The binder covers a face of the target built mostly from β-strands, where leucine, valine and aromatic side chains lie among acidic residues and lysines. The target is a histidine kinase/HSP90-like ATPase domain-containing protein from Anaerococcus, and the binder is a nanobody.

Target sequence: MDIISCEINTDINSIKKFNNEALEVIKRRFDDKDFVFKLRLILDELIINSYKHGNKKVFDRKINCLVLVDDDYCLVKVKDEGAGINIKNSDDPLAENGRGIMLVSAISDELVVEENVIAALVFYK

Starting nanobody: QLQLVESGGGLVQAGGSMRLSCAASRNIINNLMGWHRQAPGKQRELVAKILFYSTIYADSVKGRFTISRDNTKNTVYLQMNSLKVEDTAVYYCAAINLLDIEKYWGQGTQVTVSS

Here is the predicted structure of the unmutated complex.
């Protein structure tokens, strides 16, 4: 089990650096281009969601990013300083900050949302 | 601290069935729950994992074993059917909380499949 974690400022360059480092760890463990691409999309969407909607582009707010890489799954966990995501039982899913989260939910095996924390799990099948 | 207690192990004849239970001391809703096993002289190996409704199985047990969970009882089950001698092992319940990334193991329960 490998864990890559960092607390970063709400800033595009810091996000890009973290995503690239995390993807290199994933690529070392998994030689499956479709799996790696799925994790890239999840990383980009979750951390950009925290950038735009959670932290509202406020540079001094922090994004806590974690990627767990195990033999049979990856987990991407993101915590920000926002008020959290209220996922309602709604016909217009995730009405405010939801389009990226809807994509993550569709391509992840499971999505865990608690307050200002989002975690996406993908099994390596 | 999450505590995991396995039960339901024992002796069973090949071709038989057995159900293992793993009782958790706390809510397991946000936990990736799983079963692993270790045969004598071998490394511990994955058997099955479950989060909400998503599951994975080791190839050696697919179609024979079923993992399930009852969140109201904080319990995870492993239904083992068509048991083989090579299924003989100590079976461990495992949990990882996906929000705080804490990993927990039970003490294990022995399963012995006789021919």
């Amino acid at each position: 089990m490998d864990i890559i974690s960092c607390e970063i400022n709400t800033d595009i360059n810091s996000i890009k650096k973290f995503n690239n480092e995390a993807l290199e760890v994933i690529k070392r463990r998994f030689d499956d281009k479709d799996f790696v691409f799925k994790l890239r999309l999840i990383l980009d969407e979750l951390i950009i969601n925290s950038y735009k909607h959670g932290n509202k582009k406020v540079f001094d707010r922090k994004i806590n990013c974690l990627v767990l890489v195990d033999d049979d799954y990856c987990l991407v966990k993101v915590k920000d300083e926002g008020a959290g995501i209220n996922i309602k039982n709604s016909d217009d899913p995730l009405a405010e900050n939801g389009r990226g989260i809807m994509l993550v939910s569709a391509i992840s095996d499971e999505l865990v949302v608690e307050e200002n924390v989002i975690a996406a799990l993908v099994f390596y099948k | 601290q999450l505590q995991l207690v396995e039960s339901g192990g024992g002796l069973v004849q090949a071709g038989g069935s057995m159900r293992l239970s793993c009782a958790a001391s706390r809510n397991i809703i946000n936990n990736l729950m799983g079963w692993h096993r270790q045969a004598p002289g071998k490394q511990r190996e994955l058997v099955a994992k479950i989060l909400f409704y998503s599951t994975i199985y080791a190839d050696s047990v697919k179609g024979r074993f079923t993992i399930s969970r009852d969140n109201t009882k904080n319990t995870v089950y492993l239904q083992m059917n068509s048991l083989k001698v090579e299924d003989t092992a100590v079976y461990y319940c495992a949990a990882i909380n996906l929000l705080d990334i804490e990993k927990y193991w039970g003490q294990g329960t022995q399963v012995t499949v006789s021919s």

All structures are predicted, and every change in binding is computed from them rather than measured. Numbering runs sequentially along each chain, not by an antibody scheme. Each variant is made from and compared with the working design, the best so far.

## Variant 1: L99R

The swap L99R in CDR3 gives a far poorer predicted binder. L99 rests against the target's V112 and E114, and its backbone hydrogen-bonds to K77. With arginine, the nanobody cannot be placed reliably. An ion pair with E114 might seem attractive, but the site probably favors a compact nonpolar group.

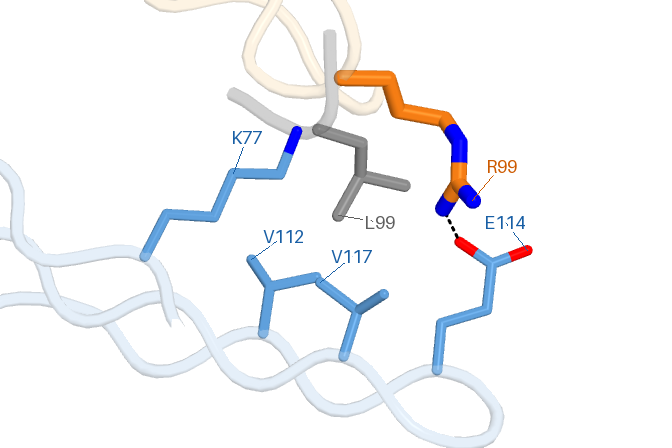
L99R beside target K77, V112, E114 and V117, with the old side chain gray, the new one orange and target residues blue. In every panel, a dashed line is a polar contact in that particular model; the text follows the consensus of the predictions, so the two can differ.

## Variant 2: F52G and I96L

Pairing F52G in CDR2 with I96L in CDR3 makes a better predicted binder, which becomes the working design. F52 lies against target E110 and V112, whereas glycine only grazes E110. L96 settles onto target Y73, which isoleucine hardly reaches. Nearby, the binder's Y53 and S54 lose their hydrogen bonds to E110, and S54 engages target D109 more closely. Either swap could account for the gain.

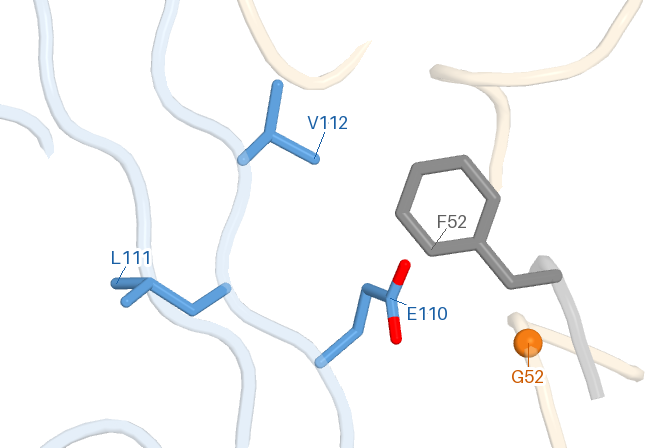
F52G near target E110, L111 and V112.

## Variant 3: L32F and G52K

With L32F in CDR1 and G52K in CDR2, the nanobody is a much poorer predicted binder. F32 keeps leucine's contacts with target Y73 and F123 and adds L121, while K52 forms no salt bridge with target E110. The binder's K49 and L51 both lose contact with F123, so the larger ring may displace its neighbors, though the lysine could share the blame.

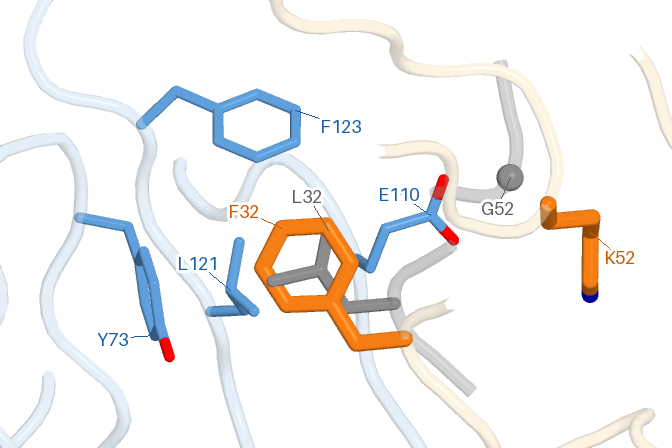
L32F and G52K with target Y73, E110, L121 and F123.

## Variant 4: L32W

L32W alone yields a far poorer predicted binder. Leucine sits against the target's aromatic Y73 and F123; with tryptophan, no dependable arrangement of the complex emerges. The likely reading is that an indole needs more room than these rings leave.

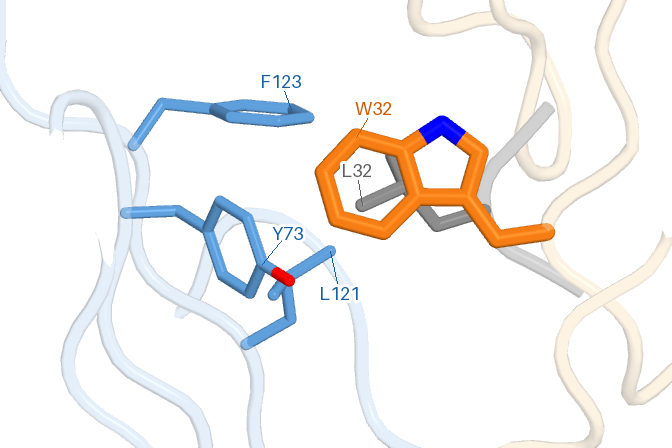
L32W beside target Y73, L121 and F123.

## Variant 5: I101L

The CDR3 swap I101L produces a poorer predicted binder. Isoleucine touches target L66, L75 and K77, while leucine keeps L66 and trades the others for L68. The binder's L98 also loses target L121. Since these side chains are isomers, the position of the branch appears to matter.

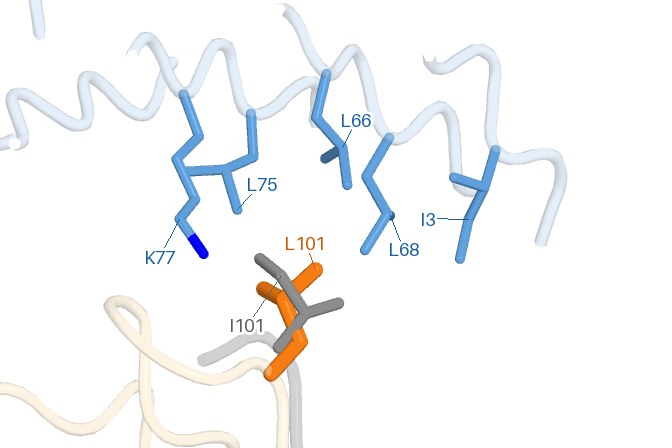
I101L among target I3, L66, L68, L75 and K77.

## Variant 6: D100T

D100T, also in CDR3, gives a better predicted binder and is carried forward. Aspartate and threonine both merely brush target K77, and the binder's N30 loses its hydrogen bond to target E114, so the contacts do not explain the gain. Removing a negative charge near a largely acidic surface is one possibility.

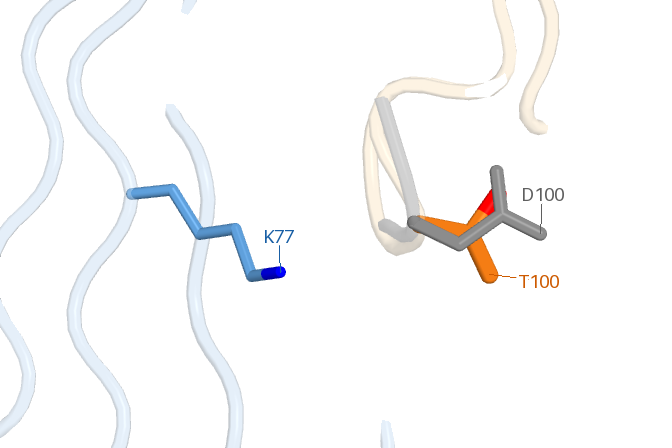
D100T next to target K77.

## Variant 7: L32W in the T100 background

Made in the updated working design, L32W is again a far poorer predicted binder. Leucine's fit against target Y73 and F123 gives way to a complex too uncertain to interpret. The change in CDR3 evidently does nothing to accommodate tryptophan in CDR1.

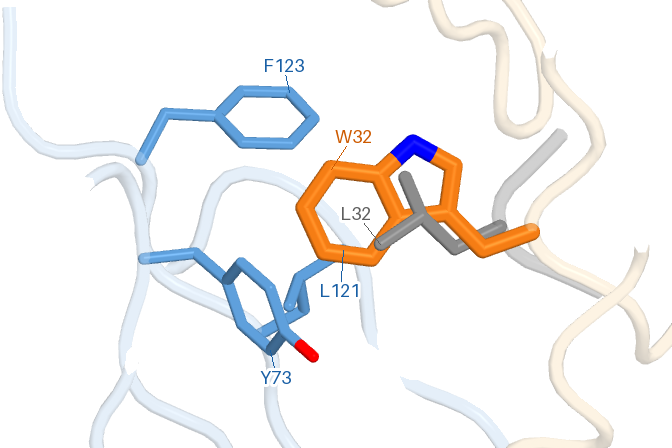
L32W with target Y73, L121 and F123.

## Variant 8: L51F and I56S

The CDR2 swaps L51F and I56S together make a much poorer predicted binder. F51 retains target E110 and L121 but exchanges F123 for V112. S56 still meets F123 but gives up target K125, and the binder's S54 loses contacts with target D109. Added bulk at 51 and lost nonpolar surface at 56 are both plausible causes.

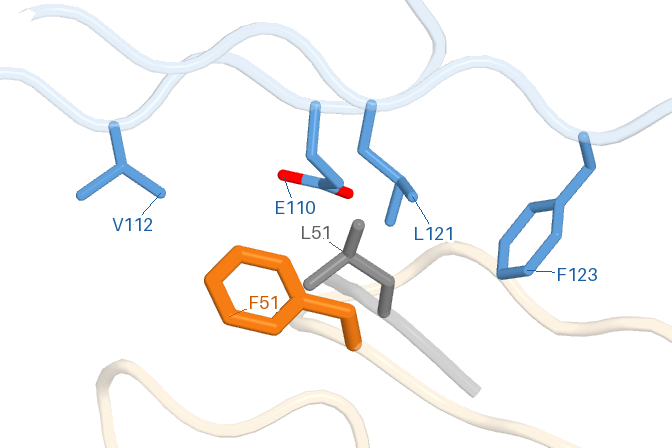
L51F among target E110, V112, L121 and F123.

## Variant 9: S54R

A far poorer predicted binder results from S54R in CDR2. Serine hydrogen-bonds to target D109 and lies against F123. Arginine keeps F123 and forms a salt bridge with D109, but the binder's K49 loses F123 and its L98 loses target L121. The ion pair apparently cannot repay the cost of fitting a long side chain here.

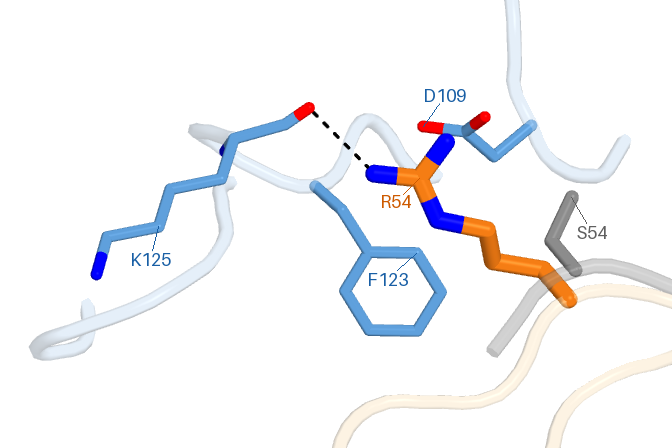
S54R near target D109, F123 and K125.

## Variant 10: L96Y

L96Y in CDR3 leaves the nanobody a far poorer predicted binder. Leucine leans on target Y73, whereas the tyrosine variant has no trustworthy bound structure. A rigid phenol may be too large for the space beside that ring.

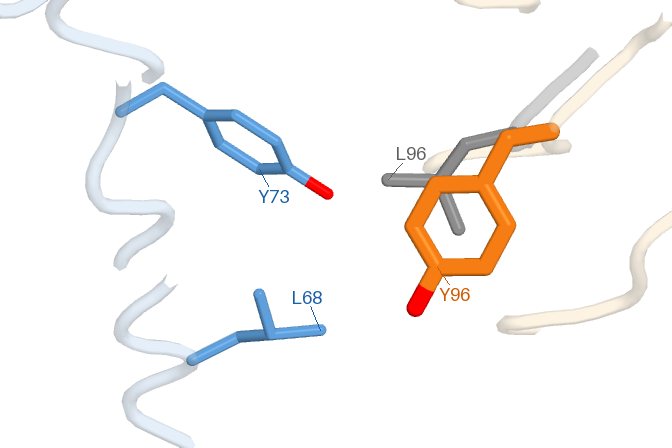
L96Y beside target L68 and Y73.

## Variant 11: S54I

The S54I variant is a poorer predicted binder. Isoleucine still touches target D109 and F123, but the hydrogen bond to D109 disappears, and the binder's K49 sits less closely against target D72. Together with the arginine result, this suggests that position 54 suits a small hydrogen-bonding side chain.

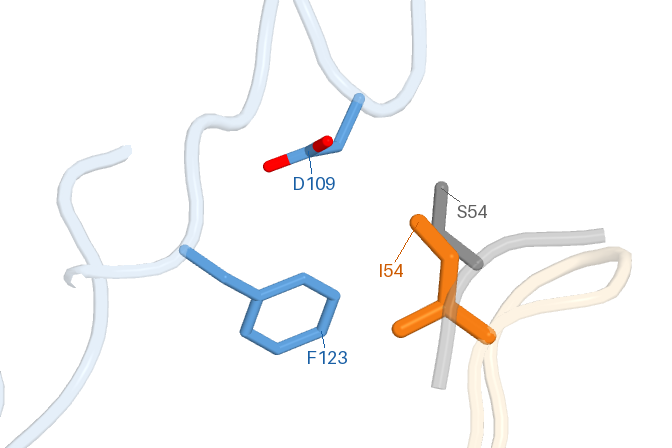
S54I with target D109 and F123.

## Variant 12: G52R and T100D

Combining G52R with the reversal T100D gives a comparable predicted binder, and the working design stands. R52 forms a salt bridge with target E110, which glycine scarcely reaches, while position 100 stays at the fringe of target K77. Arginine may offset the return of the less favorable aspartate, but it is not tested alone.

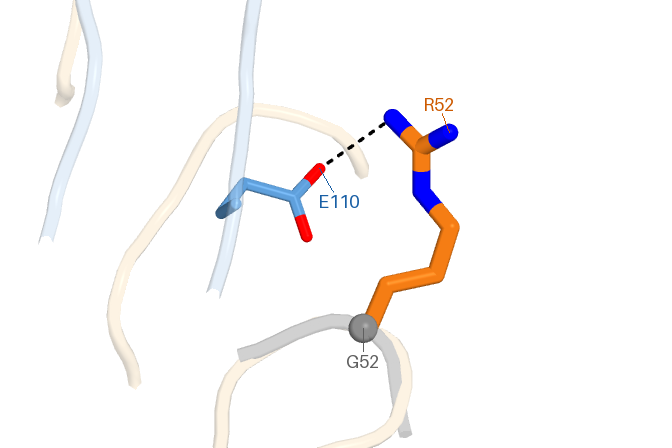
G52R next to target E110.

## Variant 13: L98V

L98V in CDR3 makes a better predicted binder and joins the working design. Leucine contacts target L75 and L121; valine keeps L75 and meets V112 and A119 instead of L121. The binder's L32 now reaches L121, and hydrogen bonds return from its N30 to target E114 and from its Y53 backbone to target E110. Although a few other contacts are lost, the shorter side chain seems to let the neighboring loops seat more comfortably.

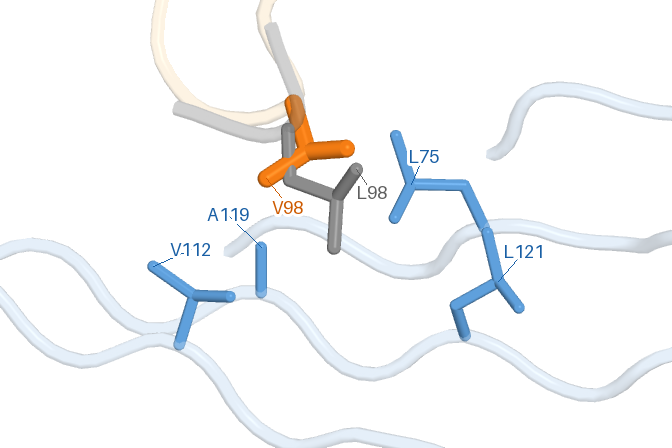
L98V among target L75, V112, A119 and L121.

## Variant 14: K49R

With K49R in CDR2, the nanobody is neither a better nor a poorer predicted binder, so lysine stays. K49 already forms a salt bridge with target D72 and touches F123. Arginine preserves these, adding a bridge to target D70 and contact with Y73. The extra ion pair may earn little because charged groups must shed water to form it.

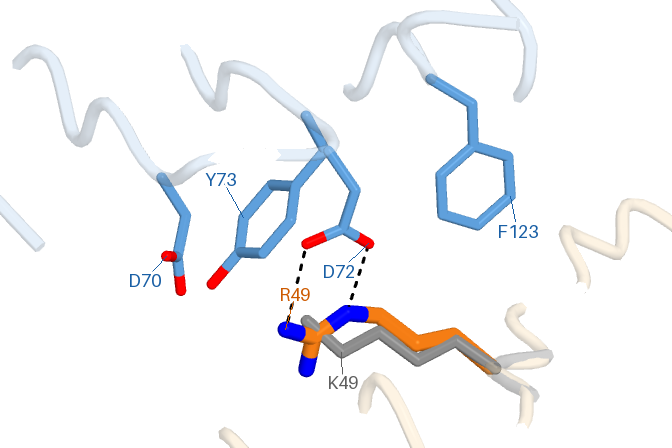
K49R near target D70, D72, Y73 and F123.

## Variant 15: L96Y in the V98 background

L96Y, now alongside V98, gives a poorer predicted binder. Here leucine spans target L68 and Y73, while tyrosine holds only L68. Both tests of this swap suggest that an aliphatic side chain fits beside Y73 better than another phenol does.

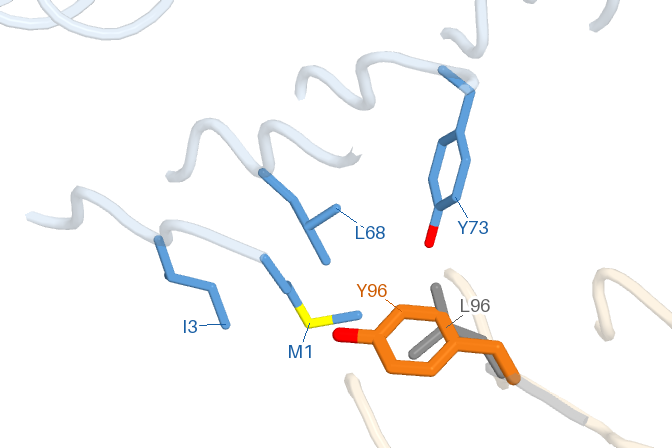
L96Y with target M1, I3, L68 and Y73.

## Variant 16: L51M

The CDR2 swap L51M yields a roughly equivalent predicted binder and is not kept. Methionine retains leucine's contacts with target E110 and L121 and adds F123. The binder's S54 gains a hydrogen bond to target D109, but it and Y53 lose theirs to E110. These shifts may cancel.

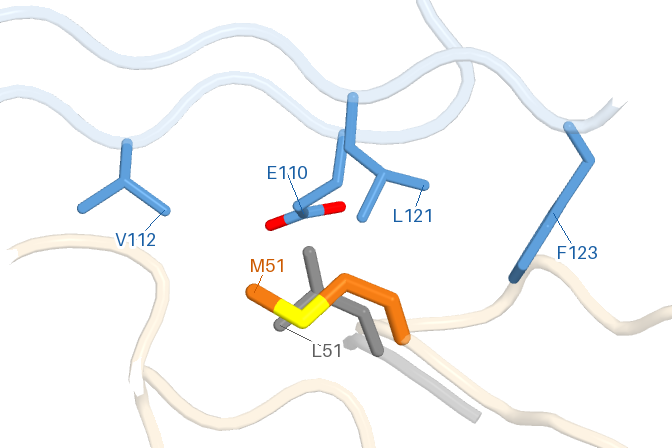
L51M beside target E110, V112, L121 and F123.

## Variant 17: K103F

K103F in CDR3 makes about as good a predicted binder as the working design, which is retained. Lysine touches target M1, and phenylalanine reaches both M1 and L68. Such different side chains faring alike suggests a tolerant position at the edge of the interface.

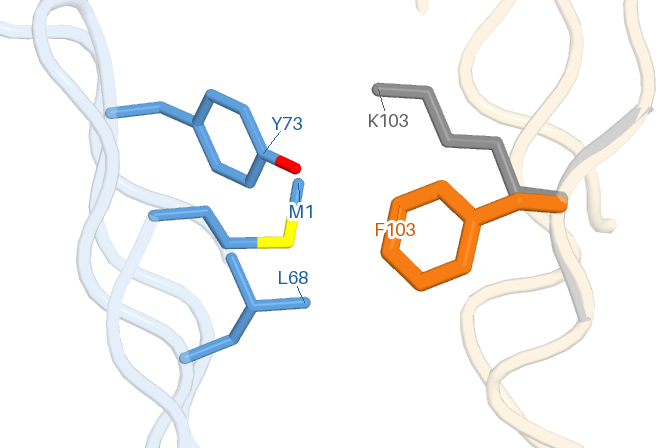
K103F near target M1, L68 and Y73.

## Variant 18: N30I and G52M

Together, N30I in CDR1 and G52M in CDR2 produce a poorer predicted binder. N30 lies against target V112 and hydrogen-bonds to E114; isoleucine loses that bond and only skims V112. M52 gains contact with target E110, including a backbone hydrogen bond, while the binder's I56 and V98 lose target K125 and A119, respectively. The missing amide is a reasonable suspect, but neither swap is isolated.

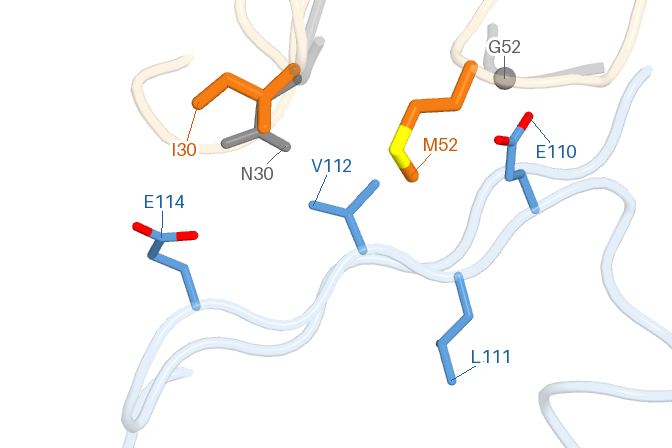
G52M and N30I with target E110, L111, V112 and E114.

## Variant 19: G52N

G52N alone gives a similar predicted binder, so glycine remains. Where glycine hardly meets target E110, asparagine rests against it and adds side-chain and backbone hydrogen bonds. However, the binder's S54 fits less closely against E110, and its V98 loses target A119, perhaps offsetting the new bonds.

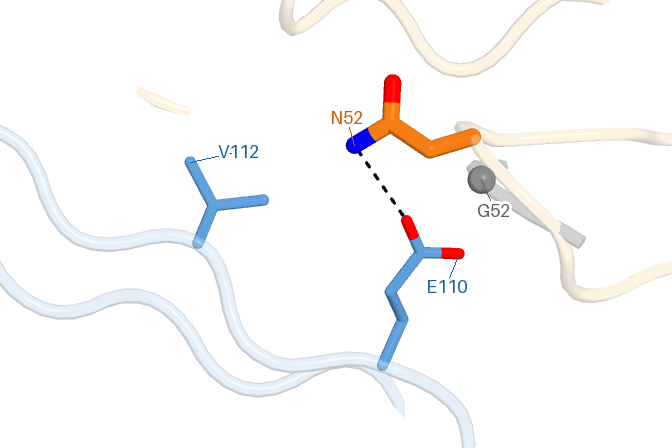
G52N beside target E110 and V112.

## The resulting design

The best design overall is variant 13, which carries F52G, I96L, L98V and D100T. It is a far better predicted binder than the start, and its interface is modelled with confidence.

Final sequence: QLQLVESGGGLVQAGGSMRLSCAASRNIINNLMGWHRQAPGKQRELVAKILGYSTIYADSVKGRFTISRDNTKNTVYLQMNSLKVEDTAVYYCAALNVLTIEKYWGQGTQVTVSS

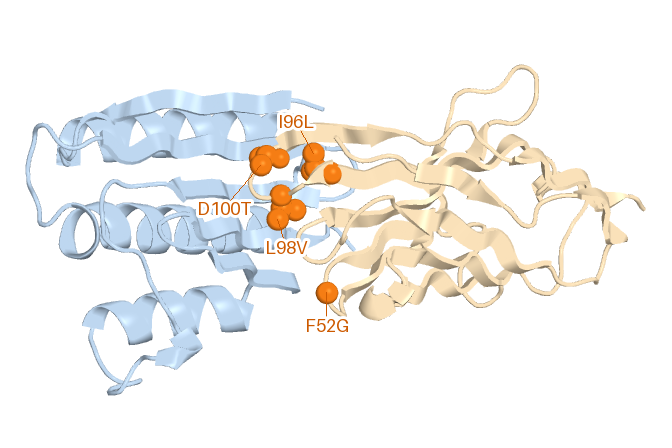
The whole final complex, with the target pale blue, the binder pale orange and side chains that differ from the start as orange spheres.

## What the target wants

The predictions favor modest aliphatic side chains over the target's nonpolar strands. The binder's L32 covers Y73, L121 and F123; its L96 meets L68 and Y73; its V98 fits L75, V112 and A119; and its L99 and I101 extend the contact to E114, K77 and L66. Shape counts, with valine preferred to leucine at 98 and isoleucine preferred to leucine at 101. Position 51 accepts leucine or methionine.

Around this patch, the favored design offers polar partners to the target's acids: N30 for E114, lysine or arginine at 49 for D72, and a small serine at 54 for D109 and E110. Neutral threonine is preferred to aspartate at 100. Glycine and asparagine serve about equally at 52, as do lysine and phenylalanine at 103.

The predictions disfavor tryptophan at 32, tyrosine at 96, arginine at 99, and arginine or isoleucine at 54. Phenylalanine at 32 or 51, isoleucine at 30, lysine or methionine at 52 and serine at 56 are suspect only from paired swaps. On this surface, a side chain of fitting size and shape is expected to do more for binding than a larger one that simply adds contacts.